# Editing a nanobody against a GIY-YIG domain protein

The target was a GIY-YIG domain-containing protein from the Patescibacteria group, and the binder was a 122-residue nanobody.

Target sequence: MPRILTWSSLQLLESSIIDNLPQEAGVYRLSYKSADGPYYVFYVGQADNIRERLTQHLNGINTNPCVTTYIKNLKCYFVYTLIAESNLRKDIERTNYDHFKPKCNVQMPAGNFIDINYN

Starting nanobody: QVQLVESGGGSAQPGGSLRLSCAVSGSISSIRVMGWFRQAPGKQRELVARIFRGDGSTNYADSVKGRFTISRDNGWNTVYLQSNSLKPEDSAVYYCNVVTIEPDRPDPYQYWGQGTQVTVSS

In silico complex, binder last:
Amino acid sequence: MPRILTWSSLQLLESSIIDNLPQEAGVYRLSYKSADGPYYVFYVGQADNIRERLTQHLNGINTNPCVTTYIKNLKCYFVYTLIAESNLRKDIERTNYDHFKPKCNVQMPAGNFIDINYN
Amino acid sequence: QVQLVESGGGSAQPGGSLRLSCAVSGSISSIRVMGWFRQAPGKQRELVARIFRGDGSTNYADSVKGRFTISRDNGWNTVYLQSNSLKPEDSAVYYCNVVTIEPDRPDPYQYWGQGTQVTVSS
Repeated sequence: MPRILTWSSLQLLESSIIDNLPQEAGVYRLSYKSADGPYYVFYVGQADNIRERLTQHLNGINTNPCVTTYIKNLKCYFVYTLIAESNLRKDIERTNYDHFKPKCNVQMPAGNFIDINYN
Repeated sequence: QVQLVESGGGSAQPGGSLRLSCAVSGSISSIRVMGWFRQAPGKQRELVARIFRGDGSTNYADSVKGRFTISRDNGWNTVYLQSNSLKPEDSAVYYCNVVTIEPDRPDPYQYWGQGTQVTVSS
């Protein structure tokens, strides 16, 4: 049985939405909408403060160039799950990386595979 | 790769209309966003309008809302800018812009047309 996580709804990556997020630790995914198909995850991450980290991505601060290019040039979205425990966040981040194979994660995240839900 | 050719520029009187077209060839399936930018002498290039392939939504600069309409053909081979109620401040070189995601590249890539002049007399 997978570990059941509470994922947010899909939300547009914009300041008005990010400014209302909790300042809590969690794991997130960044995506864009394909023309004929699903949303494609191009980056996965975790942070001690989800609001702060997503704001950084939106503004191109401490963000790798691949992620910045996506956000600058495409309509992007995010989901998150709040996870207070650091080791669990690392495991979820790694599991998201293995599952989605996001183009912008140049380094494999630390952490171990765990069986989780993705929605 | 894609190639872009703008057309439809020219002269208009205030209150007039022009329809700009941008013919797109090459890797059409890779296109994710099409749009129009403009640059007046001595000014920075600015966004005019974009249309997003994923959900069909559009984005307009405040200065053109209600006057300009971006559209495209069903095959995403041509993007249009219908420019109504033209003003002298709309005079600029208009550039077609296309954003692609290629199978063999990690990030989005931008292509630009050569530009087409729009001149609105005072």

The target's site comprised helical residues C66, T69, Y70, K72 and N73, strand residues Y32, K33 and Y77, and loop residues S34, A35, L74, K75 and K103. Numbering runs sequentially along each chain, without an antibody scheme. Every structure and binding outcome here was computed, not measured.

1. D55N — predicted call: worse. In the starting design, D55 of the binder's CDR2 formed a salt bridge with target K75 and a hydrogen bond to target Y77. Asparagine keeps the size but removes the charge, which probably mattered beside the lysine. The variant could not be placed reliably and was dropped.

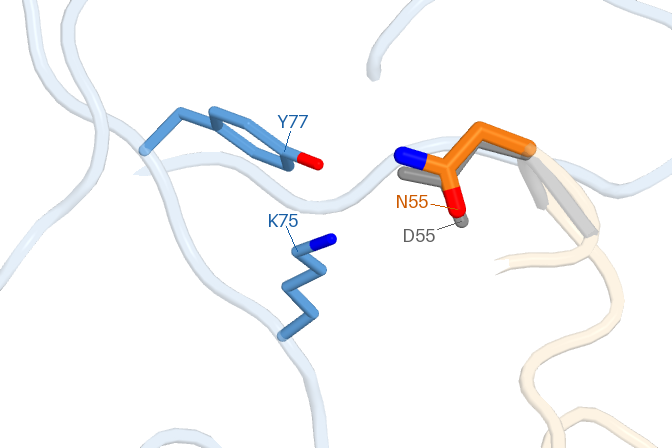
D55N is overlaid on the earlier pose, with the old side chain gray, the new one orange, and target K75 and Y77 blue. The close-ups each come from a single predicted structure, whose polar contacts are dashed; a bond that most other predictions lack is treated as absent in the text.

2. Bearing F52D, the binder was predicted to bind with about the same strength. The CDR2 phenylalanine had rested against target L74 and K75, whereas aspartate only grazed K75. A negative charge near the lysine may have offset the lost packing. The starting design remained the running best.

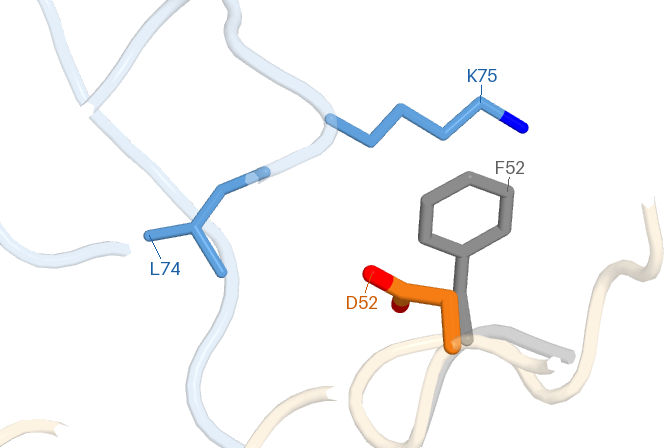
F52D is shown beside target L74 and K75.

3. As a variant of the running best, V33M was a stronger binder in the prediction. Both side chains at this CDR1 position only brushed target N73 and L74, so local contacts did not explain the gain. Elsewhere, binder I101 gained packing against target Y70, and binder P106 against target K103, suggesting an indirect effect on CDR3. V33M was carried forward.

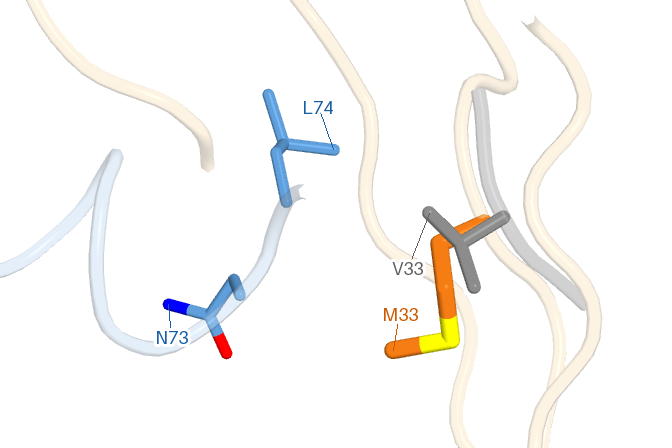
V33M is shown beside target N73 and L74.

4. R32L+D55Y+P106Q — predicted call: far worse. Binder R32 in CDR1 had lightly touched target Y32 and L74, and D55 had paired with target K75. P106 in CDR3 had made a backbone hydrogen bond to target Y70 and leaned on target K103. No dependable pose emerged, and the set was dropped. Losing the D55 charge was a plausible contributor, though no edit was isolated.

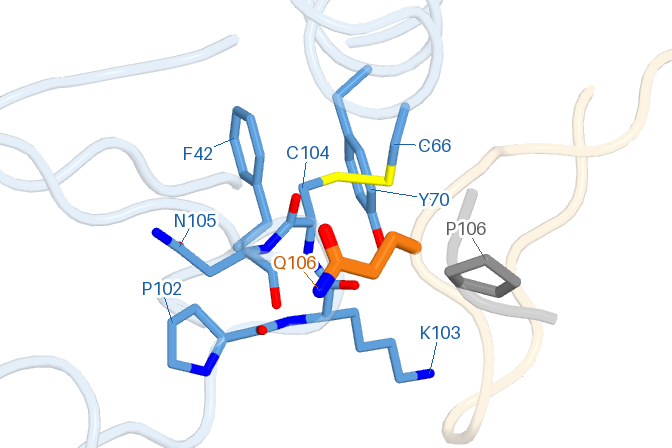
P106Q is overlaid on the earlier pose near target C66, Y70 and K103.

5. With P103L+D107S, the binder was expected to bind more strongly. Both edits lay in CDR3. Leucine, like proline, only skimmed target K103, and serine kept aspartate's packing against target C66 and T69. Binder P106 lost its hydrogen bond to target Y70 and its packing against K103, so the contacts left the gain unexplained. Both edits joined the running best.

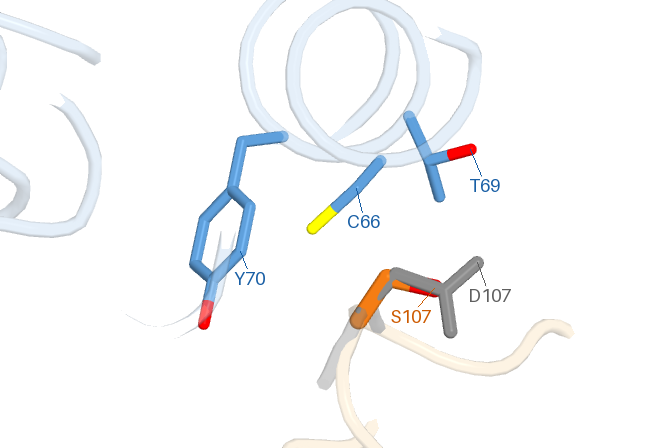
D107S is shown with target C66, T69 and Y70.

6. G54F+V99P+P108A was modelled as a far weaker binder than the running best. G54 in CDR2 had sat at the edge of target K33, S34 and A35. In CDR3, V99 had packed against target N73, and P108 against target T69, Y70 and L74. The new pose was uncertain. Added bulk at 54, a constrained backbone at 99 or lost packing at 108 could each have hurt, and none was kept.

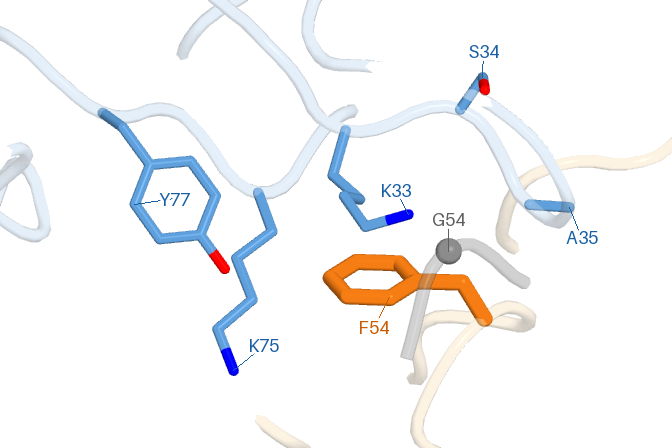
G54F is shown near target K33, S34 and A35.

7. L103A+Q110Y — predicted call: far worse. Binder L103 had scarcely reached target K103, while Q110, also in CDR3, had lain against target N73. The variant found no convincing placement and was discarded. An aromatic ring may have been too bulky beside N73, but the alanine could not be excluded as a cause.

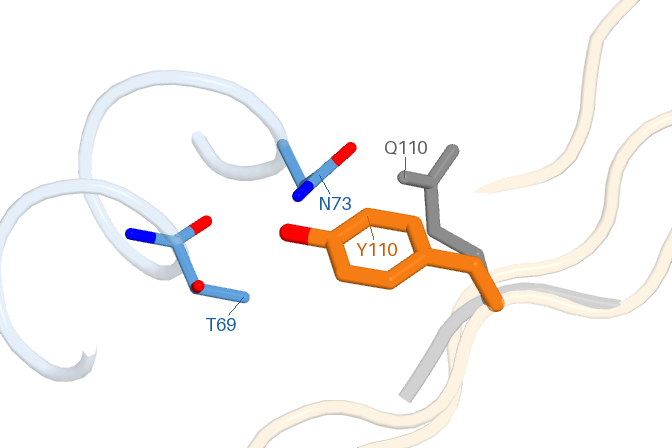
Q110Y is overlaid on the earlier pose beside target T69 and N73.

8. Carrying R32T, the binder was predicted to bind far less strongly. Arginine had made only glancing contact with target Y32, S34, A35 and L74, which hardly explained so large a loss. Threonine branches close to the backbone and may have disturbed CDR1, although the pose was too uncertain to tell. R32 stayed.

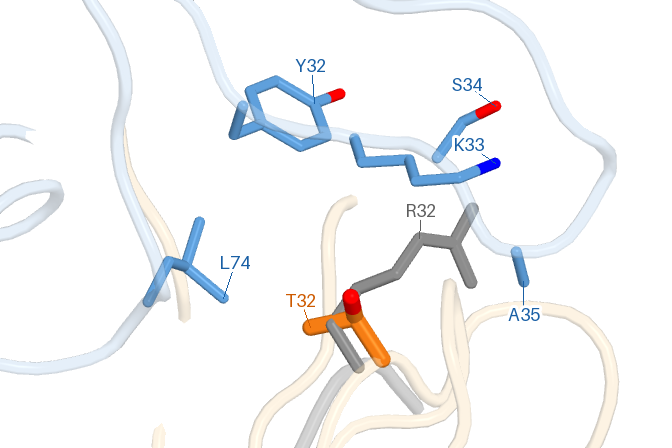
R32T is shown with target Y32, K33, S34, A35 and L74.

9. Against the running best, S57A was a far weaker predicted binder. S57 in CDR2 had hydrogen-bonded to target K75, and the alanine variant could not be positioned with confidence. Because the edit removed only a hydroxyl, that bond was probably important. Serine was retained.

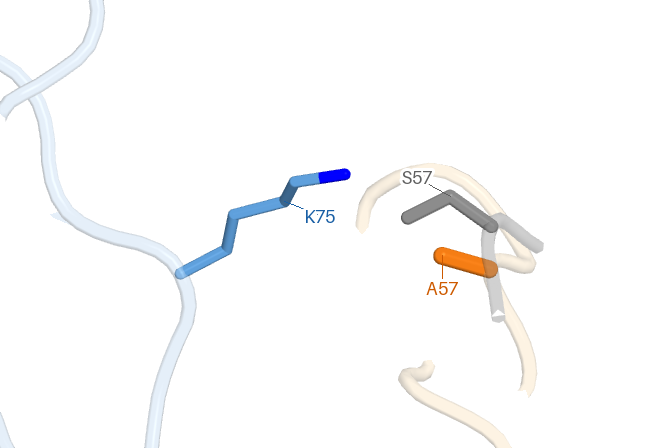
S57A is shown beside target K75.

10. D55N+P106G+P108L — computed call: far worse. The edits removed the charge facing target K75, a proline lightly touching target C66, Y70, K103 and C104, and another nestled against target T69, Y70 and L74. No trustworthy pose resulted. D55N had already fared worse alone, and replacing both prolines may also have loosened CDR3. The running best stood.

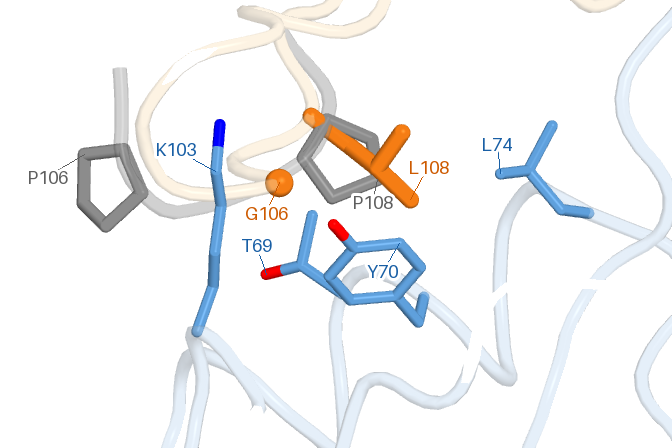
P108L and P106G are overlaid on the earlier pose with target T69, Y70, L74 and K103.

11. Bearing F52W+D55R+V99S, the binder was expected to bind far more weakly. F52 had packed against target L74 and K75, D55 had paired with that lysine, and V99 had met target N73. The new contacts were unresolved. Arginine plausibly repelled K75, but the larger ring and the small polar serine may have shared the blame. All three edits were dropped.

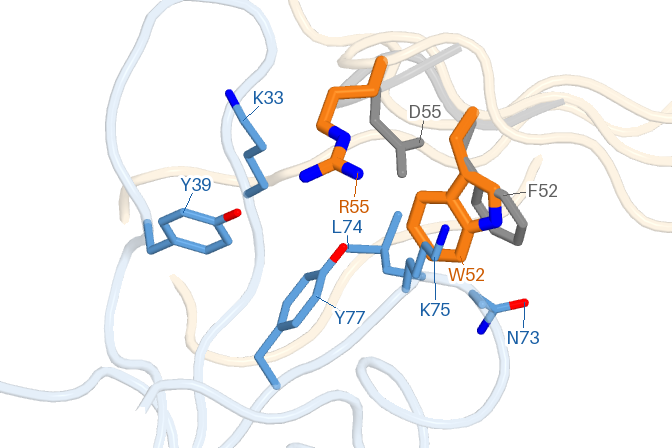
F52W and D55R are overlaid on the earlier pose near target L74, K75 and Y77.

12. As a variant of the running best, R32N was predicted to be about equally effective. Asparagine kept arginine's light contacts and also brushed target K33, while binder P106 regained its backbone hydrogen bond to target Y70. Neither length nor charge therefore seemed essential at 32, pointing to shape as threonine's problem. The edit was not adopted.

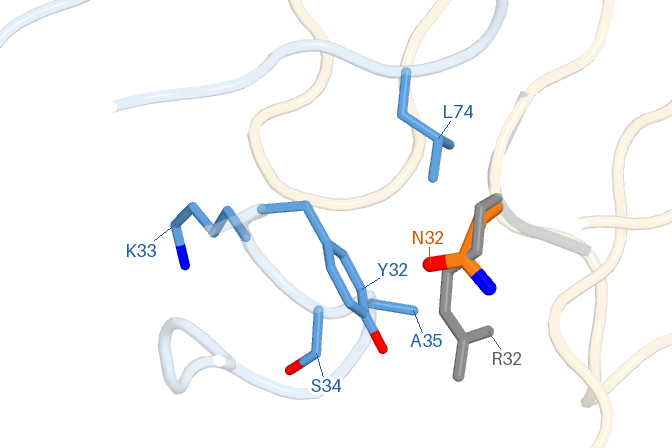
R32N is shown with target Y32, K33, S34, A35 and L74.

13. L103P — predicted call: better. The restored proline touched target K103 as faintly as leucine had, but binder G54 gained a backbone hydrogen bond to target K33. Proline may have helped by stiffening CDR3. This became the running best. It differed from variant 3 only by D107S, which pointed to serine as the useful edit in variant 5.

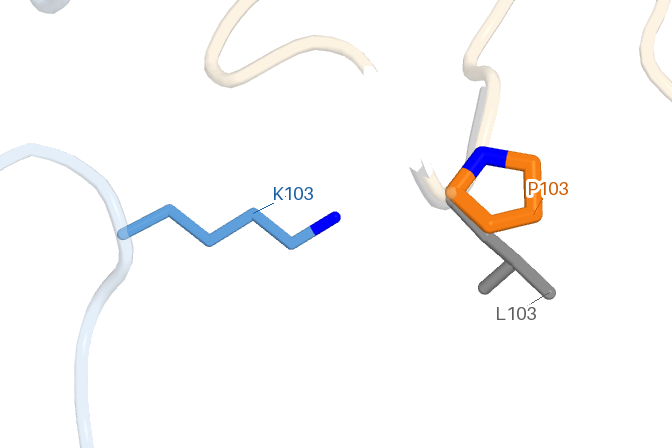
L103P is shown beside target K103.

14. With R105G, the binder was modelled as binding far less strongly. Neither residue at this CDR3 position had much contact with target K103. However, binder G54 lost its bond to target K33, I101 its packing against target Y70, and S107 its packing against target C66. Glycine's flexibility may have unsettled the loop, and R105 was kept.

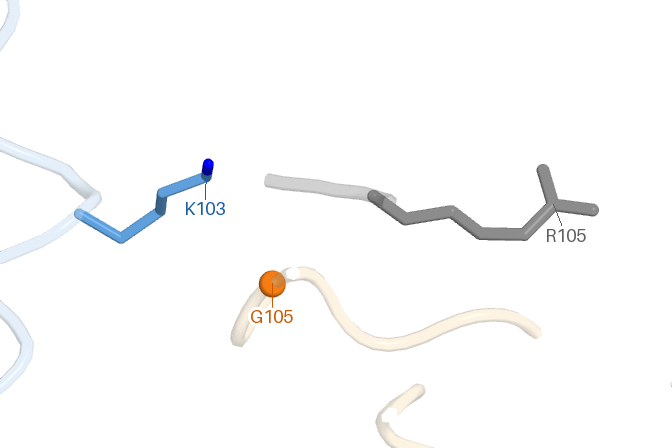
R105G is shown near target K103, with the old binder overlaid on the new pose.

15. Relative to the running best, R32N+M33V+Q110N was a stronger predicted binder. Light CDR1 contacts became closer: N32 hydrogen-bonded to the backbone of target K33, and both N32 and V33 packed against target L74. N110 replaced glutamine's packing with a hydrogen bond to target N73. Binder P106 recovered its bond to target Y70, while F52 and I101 stopped packing against target L74, and G54 lost its bond to target K33. The edits were kept, with credit belonging to the set.

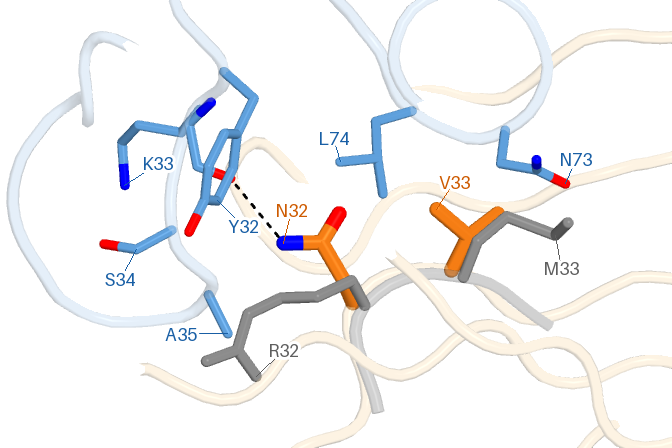
R32N and M33V are shown near target Y32, K33, N73 and L74.

Variant 15 was the overall best and was predicted to bind far better than the starting nanobody. With V33 and P103 restored, its net edits were R32N+D107S+Q110N.

Final nanobody: QVQLVESGGGSAQPGGSLRLSCAVSGSISSINVMGWFRQAPGKQRELVARIFRGDGSTNYADSVKGRFTISRDNGWNTVYLQSNSLKPEDSAVYYCNVVTIEPDRPSPYNYWGQGTQVTVSS

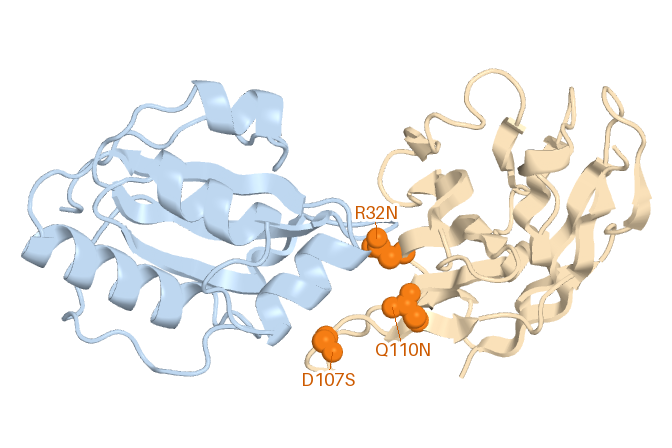
The final complex is shown with the target pale blue, the binder pale orange, and side chains differing from the start as orange spheres.

The predictions favored a binder that met target K75 with a carboxylate at 55 and a hydroxyl at 57. In the final model, the binder's nonpolar V33, V99, I101 and P108 covered target Y32, T69, Y70, N73 and L74. Short amides at binder 32 and 110 hydrogen-bonded to target K33 and N73, while binder R50 bonded to the backbone of target K72, and the P106 backbone to target Y70. In CDR3, proline at 103 and serine at 107 were preferred, whereas the ring at 52 in CDR2 appeared replaceable.

The predictions disfavored removing the charge at 55 or the hydroxyl at 57, and placing threonine at 32 or glycine at 105. Bulky rings at 54 or 110 and replacements for V99, P106 or P108 also looked risky, though these were tested only in combination.